A minibinder for the proline-rich loop of catechol 2,3-dioxygenase

The surface this binder covers is built around a loop rich in proline and glycine, with a helix beside it that displays acidic side chains and a phenylalanine, and a leucine from a nearby strand. It belongs to catechol 2,3-dioxygenase from Alphaproteobacteria.

The target sequence, which may be one domain of the enzyme, is MKREDVLGIDHLGLTVSDLDATRTFFVDALGWEVFGSNPDYPAVYVTNGAAKLTLWQQKGTGLQGFDRHKNVGLHHVALKVPDEEALTAVFDAVKDWPAVVVEFAPEPSGSGPKLHFMILEPGGNRIEFSYDPR

The starting binder is QEAFESEEDQERTLRTMLRLIARYGTVSPRMEEFLEEFEASGLLDRVPPELRREAEAVLAAIRRR

In silico complex, binder last:
């Protein structure tokens, strides 16, 4: 039986190593907007109208980096784009952005029609951008 | 018939892949694997000649280093 009273992902919370850098990336590179914050944590909340991310400054001593292989948690997050032109336009905007690391440039995903690329955003999280025409 | 399994779909994927390689100048390990499998399956003999030549040029470049 299928439960229909859980509608989807409301938002995704990401711990980031450099909150100001990650906020600037989403706002200035991707054109998202800030819709809230928690200055005491600190945290900043960003959206493009369709997706919501909450960004939380990594804190403490003995800080650890992102490790999708060893840690249960985030492997990556995929953000949807509407077509190939958008995919390449976003890539062109982000590939040389400060502190962005390109894992791979736009390419087909397997044998299907999906195109995607992968980066590390300035705060260290692995973000995929994906066009899937299906 | 599943659209993503046809030779037309594989040719379309090849065409897109080659365009992106030309634009960005990189060939990922996954792209190398796709091109090798496409050649090994004999599909390069059934695509338009200009597409085959383009794919063969990329494969030759990969094999040089």
């Amino acid at each position: 039986m299928k439960r229909e009273d859980v509608l989807g992902i409301d938002h995704l919370g990401l711990t980031v190593s450099d909150l100001d850098a990650t906020r600037t990336f989403f706002v200035d590179a991707l054109g998202w907007e800030v819709f809230g914050s928690n200055p005491d944590y600190p945290a900043v909340y960003v959206t493009n109208g369709a997706a919501k991310l909450t960004l939380w400054q990594q804190k403490g001593t003995g800080l650890q980096g992102f490790d999708r292989h060893k840690n249960v948690g985030l492997h990556h997050v995929a953000l949807k784009v509407p077509d190939e032109e958008a995919l390449t336009a976003v890539f062109d905007a982000v590939k040389d952005w400060p502190a962005v690391v390109v894992e791979f440039a736009p390419e087909p995903s397997g044998s299907g029609p999906k195109l995607h690329f992968m980066i590390l955003e300035p705060g260290g999280n692995r973000i995929e951008f994906s066009y899937d025409p299906r | 018939q599943e659209a993503f399994e046809s030779e037309e779909d594989q040719e379309r994927t090849l065409r897109t892949m080659l365009r992106l390689i030309a634009r960005y100048g990189t060939v990922s390990p996954r792209m190398e694997e796709f091109l090798e499998e496409f050649e090994a399956s004999g599909l390069l003999d059934r695509v338009p000649p200009e597409l085959r030549r383009e794919a063969e040029a990329v494969l030759a470049a990969i094999r040089r280093r």

All structures and binding outcomes here are computed, and none is measured.

The binder's first helix supplies most of the starting interface. T13 and M17 rest on target P108, T16 on target L115 and L20 on target P106. R19 and R23 form salt bridges with target E84 and D92, respectively, while Y24 lies against target F91, A105 and P106 and hydrogen bonds to D92. Farther along the binder, S28 in a loop and R30 and M31 in the second helix gather around target E107. Each trial makes swaps in the parent, the best design so far, and is compared with it.

Trial 1 pairs E5A with Y24W, and predicted affinity is about unchanged. The tryptophan keeps the contacts with target F91 and P106 and the hydrogen bond to D92, trading A105 for T88 and K95. Like tyrosine, it combines an aromatic ring with a hydrogen bond donor, which may be why it can stand in. A5, in a binder loop, only grazes target S111. Neither swap is kept.

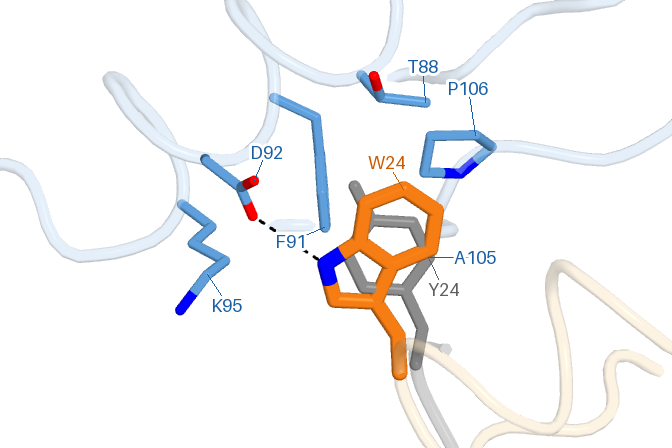
Y24W beside target F91, D92, K95 and P106, with the old side chain in gray, the new one in orange and target residues in blue. Here and below, any dashes link polar atoms that lie close in one sampled model; a bond that most other predictions lack is treated as absent in the text.

Trial 2 makes T13L and T16P in the first helix, and the predicted effect is neutral. The larger leucine reaches beyond target P108 to P113 and L115, while the proline only brushes E84 and L115. A gain at one position may offset a loss at the other. The parent stays.

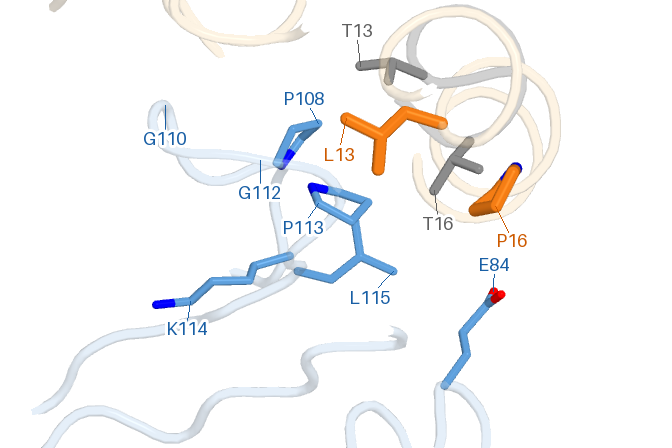
T13L and T16P with target E84, P108, P113 and L115.

In trial 3, T13V and L20H are predicted to weaken binding greatly. The variant cannot be placed reliably on the target, so any explanation rests on the old contacts. Valine is close to threonine in shape, which makes the polar histidine the likelier cause, since it replaces a leucine lying on the nonpolar ring of target P106.

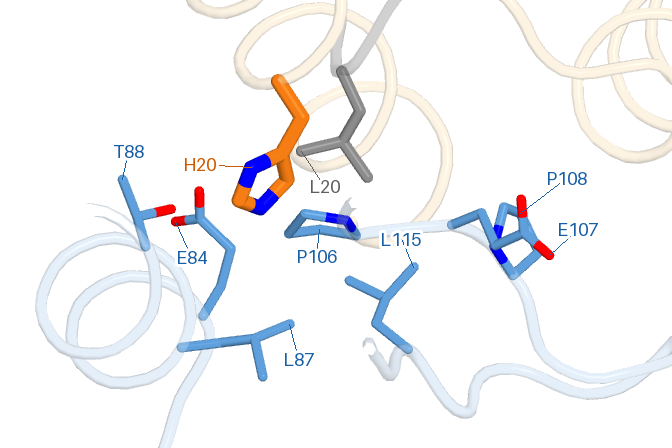
L20H among target L87, T88, P106 and L115.

Trial 4 brings Y24I and R30L, and the result is far inferior by the score. No dependable complex emerges. Isoleucine lacks the ring that meets target F91 and the hydroxyl that bonds to D92, and leucine cannot replace the salt bridge between binder R30 and target E107. Either loss could matter.

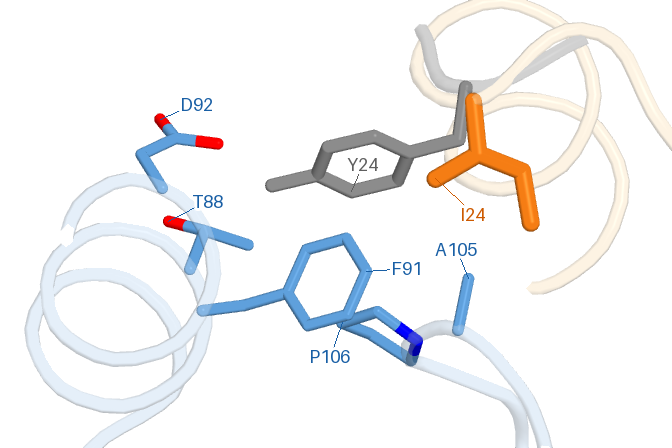
Y24I laid onto the parent's pose, near target F91, D92 and P106.

Trial 5 combines T16G with Y24W, and predicted affinity decreases sharply. The binding geometry is uncertain. Because the tryptophan is tolerated in trial 1, suspicion falls on the glycine, or on the combination. Glycine leaves no side chain for target L115 and makes the backbone more flexible, although the tolerated proline in trial 2 argues against a simple story of helix breaking.

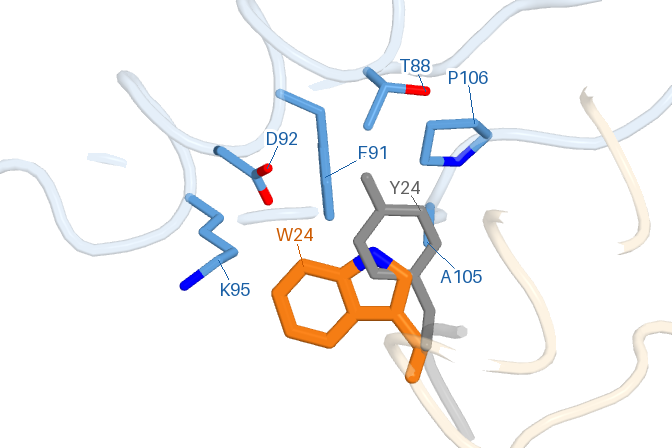
Y24W with target T88, F91, D92 and K95.

With Y24N and R30V in trial 6, the predicted effect is negative, and the binder's placement is unresolved. Asparagine can form hydrogen bonds, but it is probably too short to cover target F91 and P106 while reaching D92. Valine, meanwhile, removes the positive charge facing target E107.

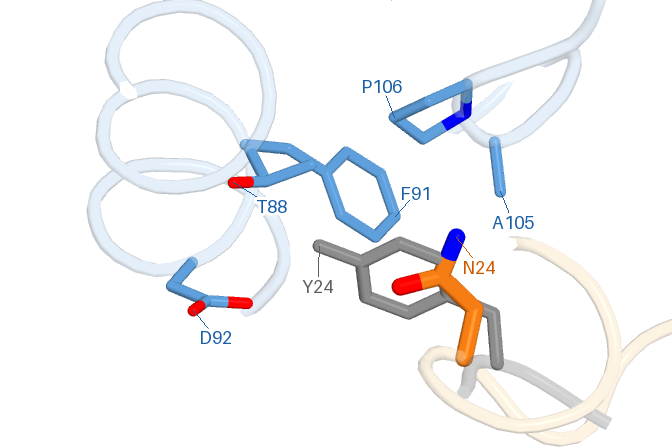
Y24N with target F91, D92, A105 and P106.

Trial 7 introduces R19M and Y24E, a pair computed to be strongly unfavorable. There is no trustworthy structure to inspect, but charge offers a plausible reason. Methionine gives up the salt bridge to target E84, and glutamate puts a negative charge near target D92, where an aromatic ring sits in the parent.

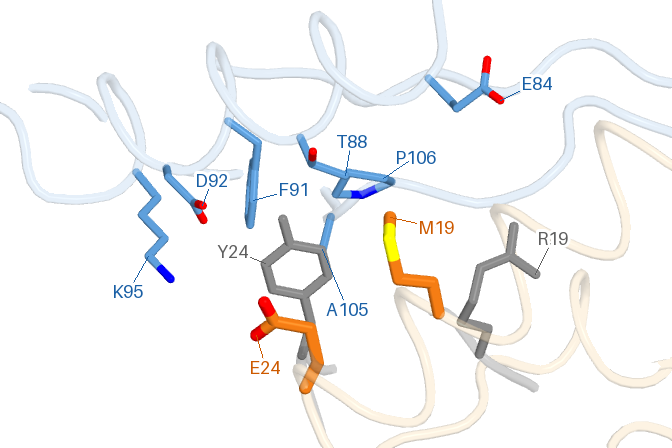
Y24E and R19M with target E84, T88, F91 and D92.

In trial 8, T16W and R30K are predicted to weaken binding. The new contacts cannot be read with confidence. Tryptophan may be too bulky for the space beside target L115. Lysine preserves the charge facing target E107 but lacks arginine's flat end group, which may suit the parent's contact with target F104.

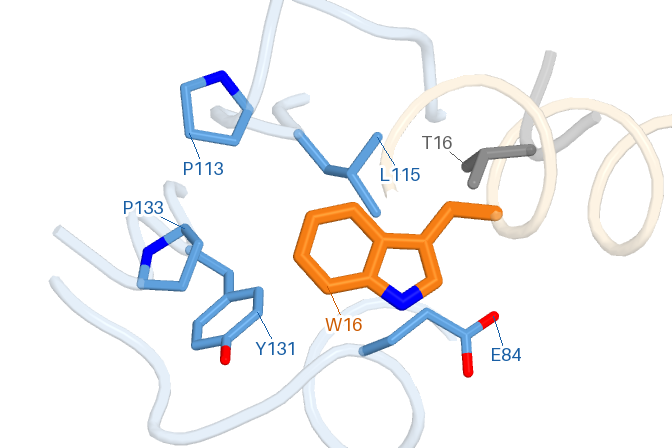
T16W amid target E84, P113, L115, Y131 and P133.

Trial 9 makes R23S and M31Y, and predicted affinity decreases, with no settled binding arrangement. Serine cannot reproduce the salt bridge to target D92 and is probably too short to retain the packing and hydrogen bond at T88. Tyrosine also puts a rigid ring where flexible methionine lies against target E107, and the two effects cannot be separated.

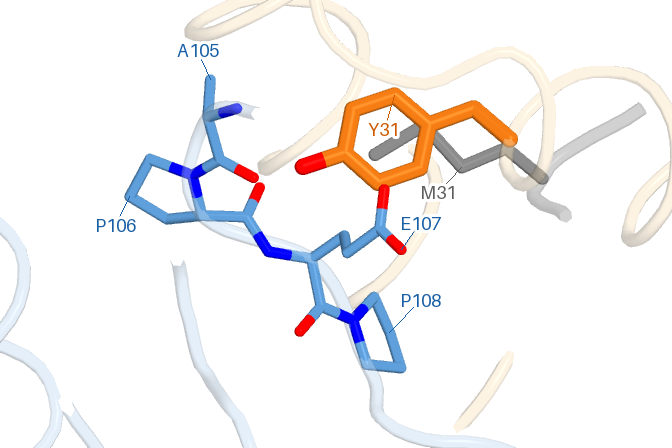
M31Y laid onto the parent's pose, beside target A105, P106, E107 and P108.

For R19N and L20K in trial 10, the predicted effect is strongly negative. The modelled complex is unreliable, but the swaps would remove the charge paired with target E84 and bring a charge to nonpolar P106. Both binder positions have already figured in large setbacks, though never alone.

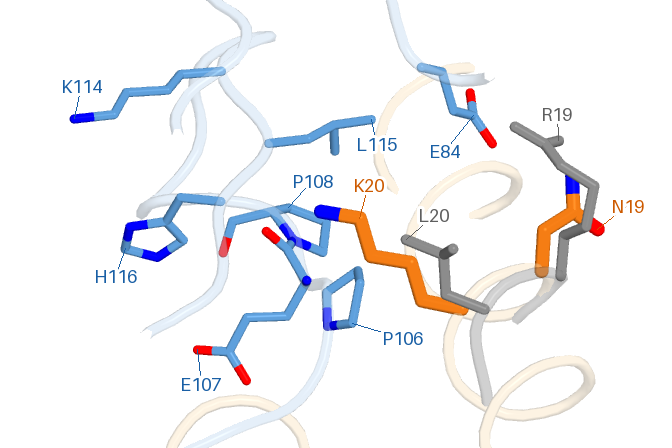
L20K and R19N laid onto the parent's pose, near target E84, P106 and L115.

Trial 11 pairs F4G with T13L and comes out about level by the score. Binder position 4, in a loop, makes no lasting target contact with either residue. L13 keeps target P108 and adds S111, to no evident benefit.

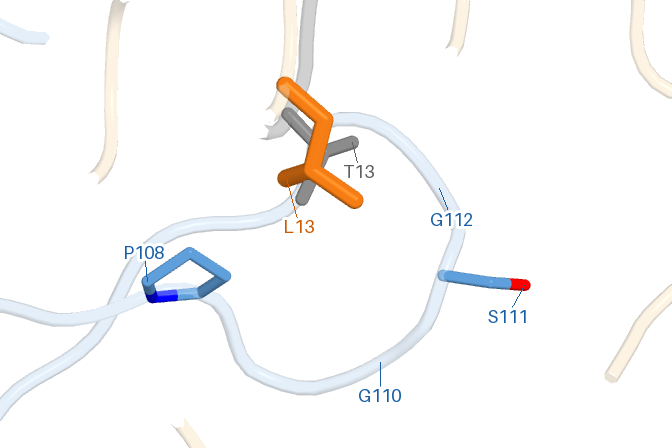
T13L beside target P108, G110, S111 and G112.

Trial 12 joins T13L to M17V, and predicted affinity stays much the same. Valine still rests on target P108, suggesting that a smaller nonpolar side chain can serve there, while L13 only skims the target loop and L115. The starting design remains the parent.

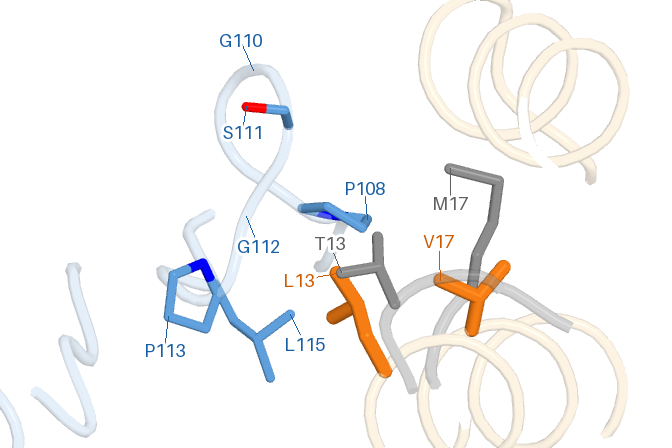
T13L and M17V with target P108, S111, G112 and L115.

Trial 13 makes Q1S and D9E, and the predicted effect is positive. Neither position, one at the binder's tip and the other in its first helix, holds a steady target contact before or after, so the contacts do not explain the gain. Both swaps pass into the new parent.

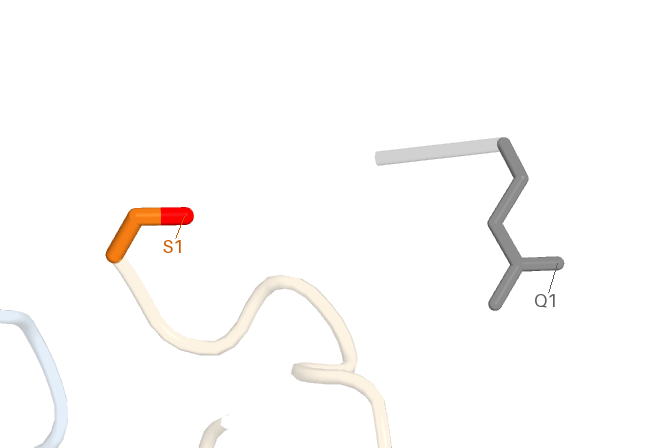
Q1S with the old binder laid onto the new pose and no target residue near enough to draw.

In trial 14, E5M and T16S are predicted to strengthen binding. E5, which in the current parent lies against target S111, gives way to a methionine that meets G112 and P113, a reasonable match for a nonpolar chain. S16 keeps the contact with target L115 and adds a hydrogen bond to E84. Elsewhere, binder E9 gains a salt bridge to target R134, binder R30 leaves target F104 and bonds to the backbone of G110, and binder T13 loses a hydrogen bond to the backbone of target S111. Either swap could be responsible, and both are carried forward.

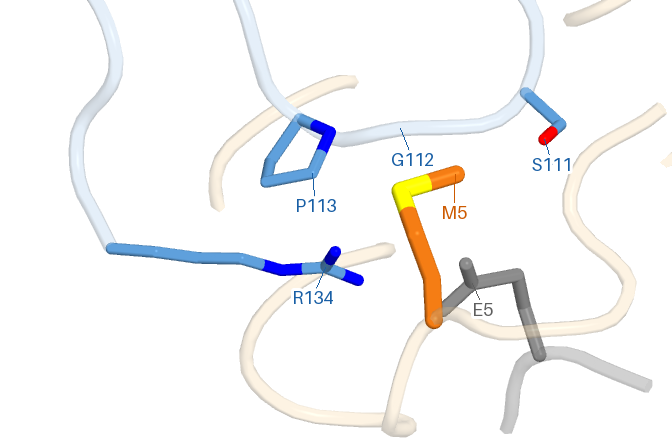
E5M beside target S111, G112, P113 and R134.

Trial 15 brings S16D and Y24R, and predicted affinity decreases steeply, leaving the pose in doubt. Aspartate would set a negative charge beside target E84, the serine's hydrogen bond partner. Arginine might pair with target D92 but offers no aromatic ring to F91 and P106. Both swaps are dropped.

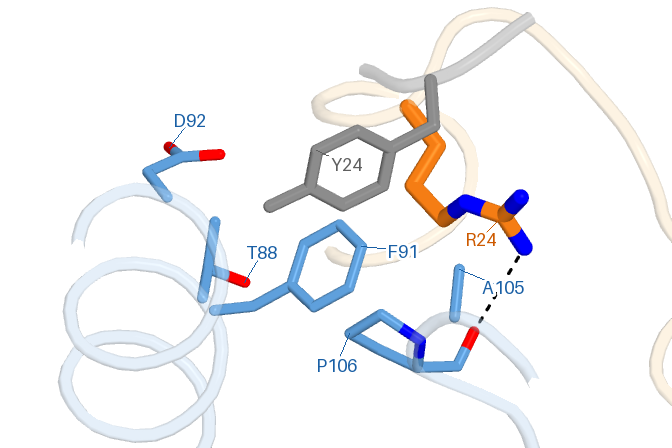
Y24R with target T88, F91, D92 and P106.

Trial 16, with M17Q and M31G, is inferior by the score. Glutamine still lies on target P108, though it is a more polar partner for proline. Glycine gives up methionine's packing on target E107 and P108, retaining only a faint touch on E107, and may loosen the second helix. The salt bridge from binder E9 to target R134 also disappears. The parent is unchanged.

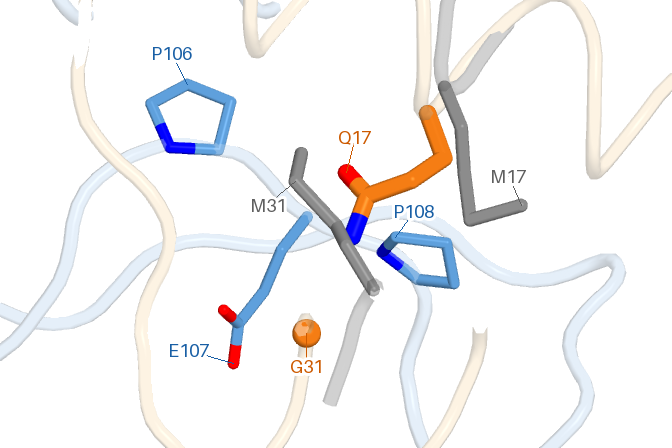
M31G and M17Q with target P106, E107 and P108.

Trial 17 makes R12L and F34L, which together are computed to be favorable. In the first helix, R12 hardly reaches target P133, whereas L12 settles against both P113 and P133. In the second, L34 keeps phenylalanine's contact with target P108 and adds S111. Better nonpolar coverage of the prolines is a likely reason, though neither swap is tested alone. The bridge from binder E9 to target R134 is lost here too, so it appears dispensable. Both swaps are kept.

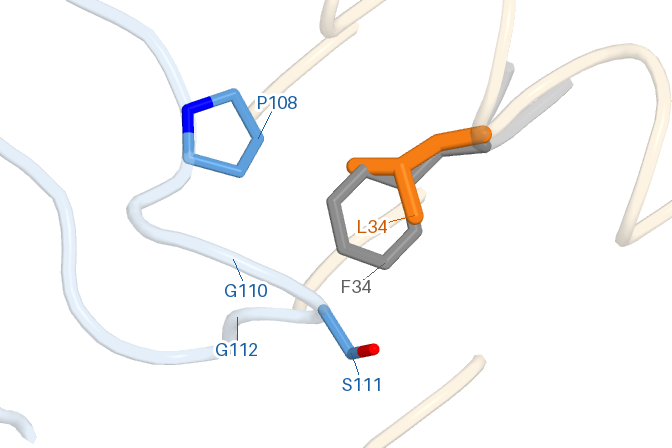
F34L beside target P108, G110, S111 and G112.

That variant is the best design overall, carrying Q1S, E5M, D9E, R12L, T16S and F34L. It is far superior to the start by the score, and its interface is predicted with confidence.

The final sequence is SEAFMSEEEQELTLRSMLRLIARYGTVSPRMEELLEEFEASGLLDRVPPELRREAEAVLAAIRRR

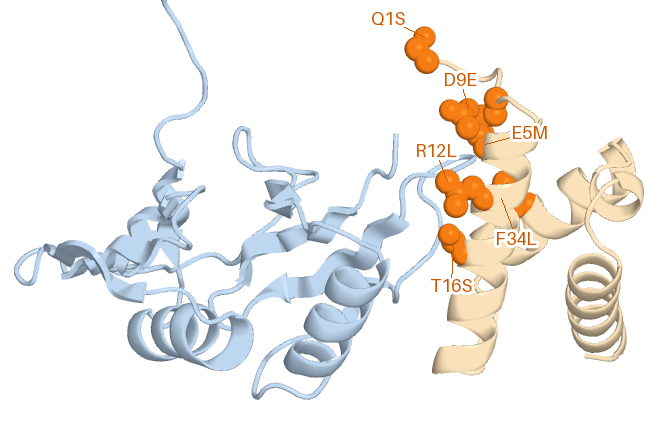
The whole final complex, with the target in pale blue, the binder in pale orange and side chains that differ from the start as orange spheres.

The predictions favor a binder that covers this target's prolines with mostly nonpolar side chains of moderate size. Binder L20 lies on target P106 and L115, binder M17, M31 and L34 surround target P108, and binder L12 meets target P113 and P133, while binder M5 extends the cover to target S111 and G112. More contact is not automatically better, as leucine at binder position 13 brings no clear gain in any pairing.

Around this patch, the predictions favor a partner for each acidic group: binder S16 and R19 for target E84, binder R23 for target D92 and binder S28 for target E107. Binder position 24 joins the two kinds of chemistry and seems to need an aromatic ring that can also donate a hydrogen bond to target D92. Because the swaps come in pairs, the warnings are inferences, but the predictions point away from polar or charged residues at binder position 20, nonaromatic residues at 24, glycine, tryptophan or aspartate at 16, glycine or tyrosine at 31, and replacing the arginines at 19, 23 and 30.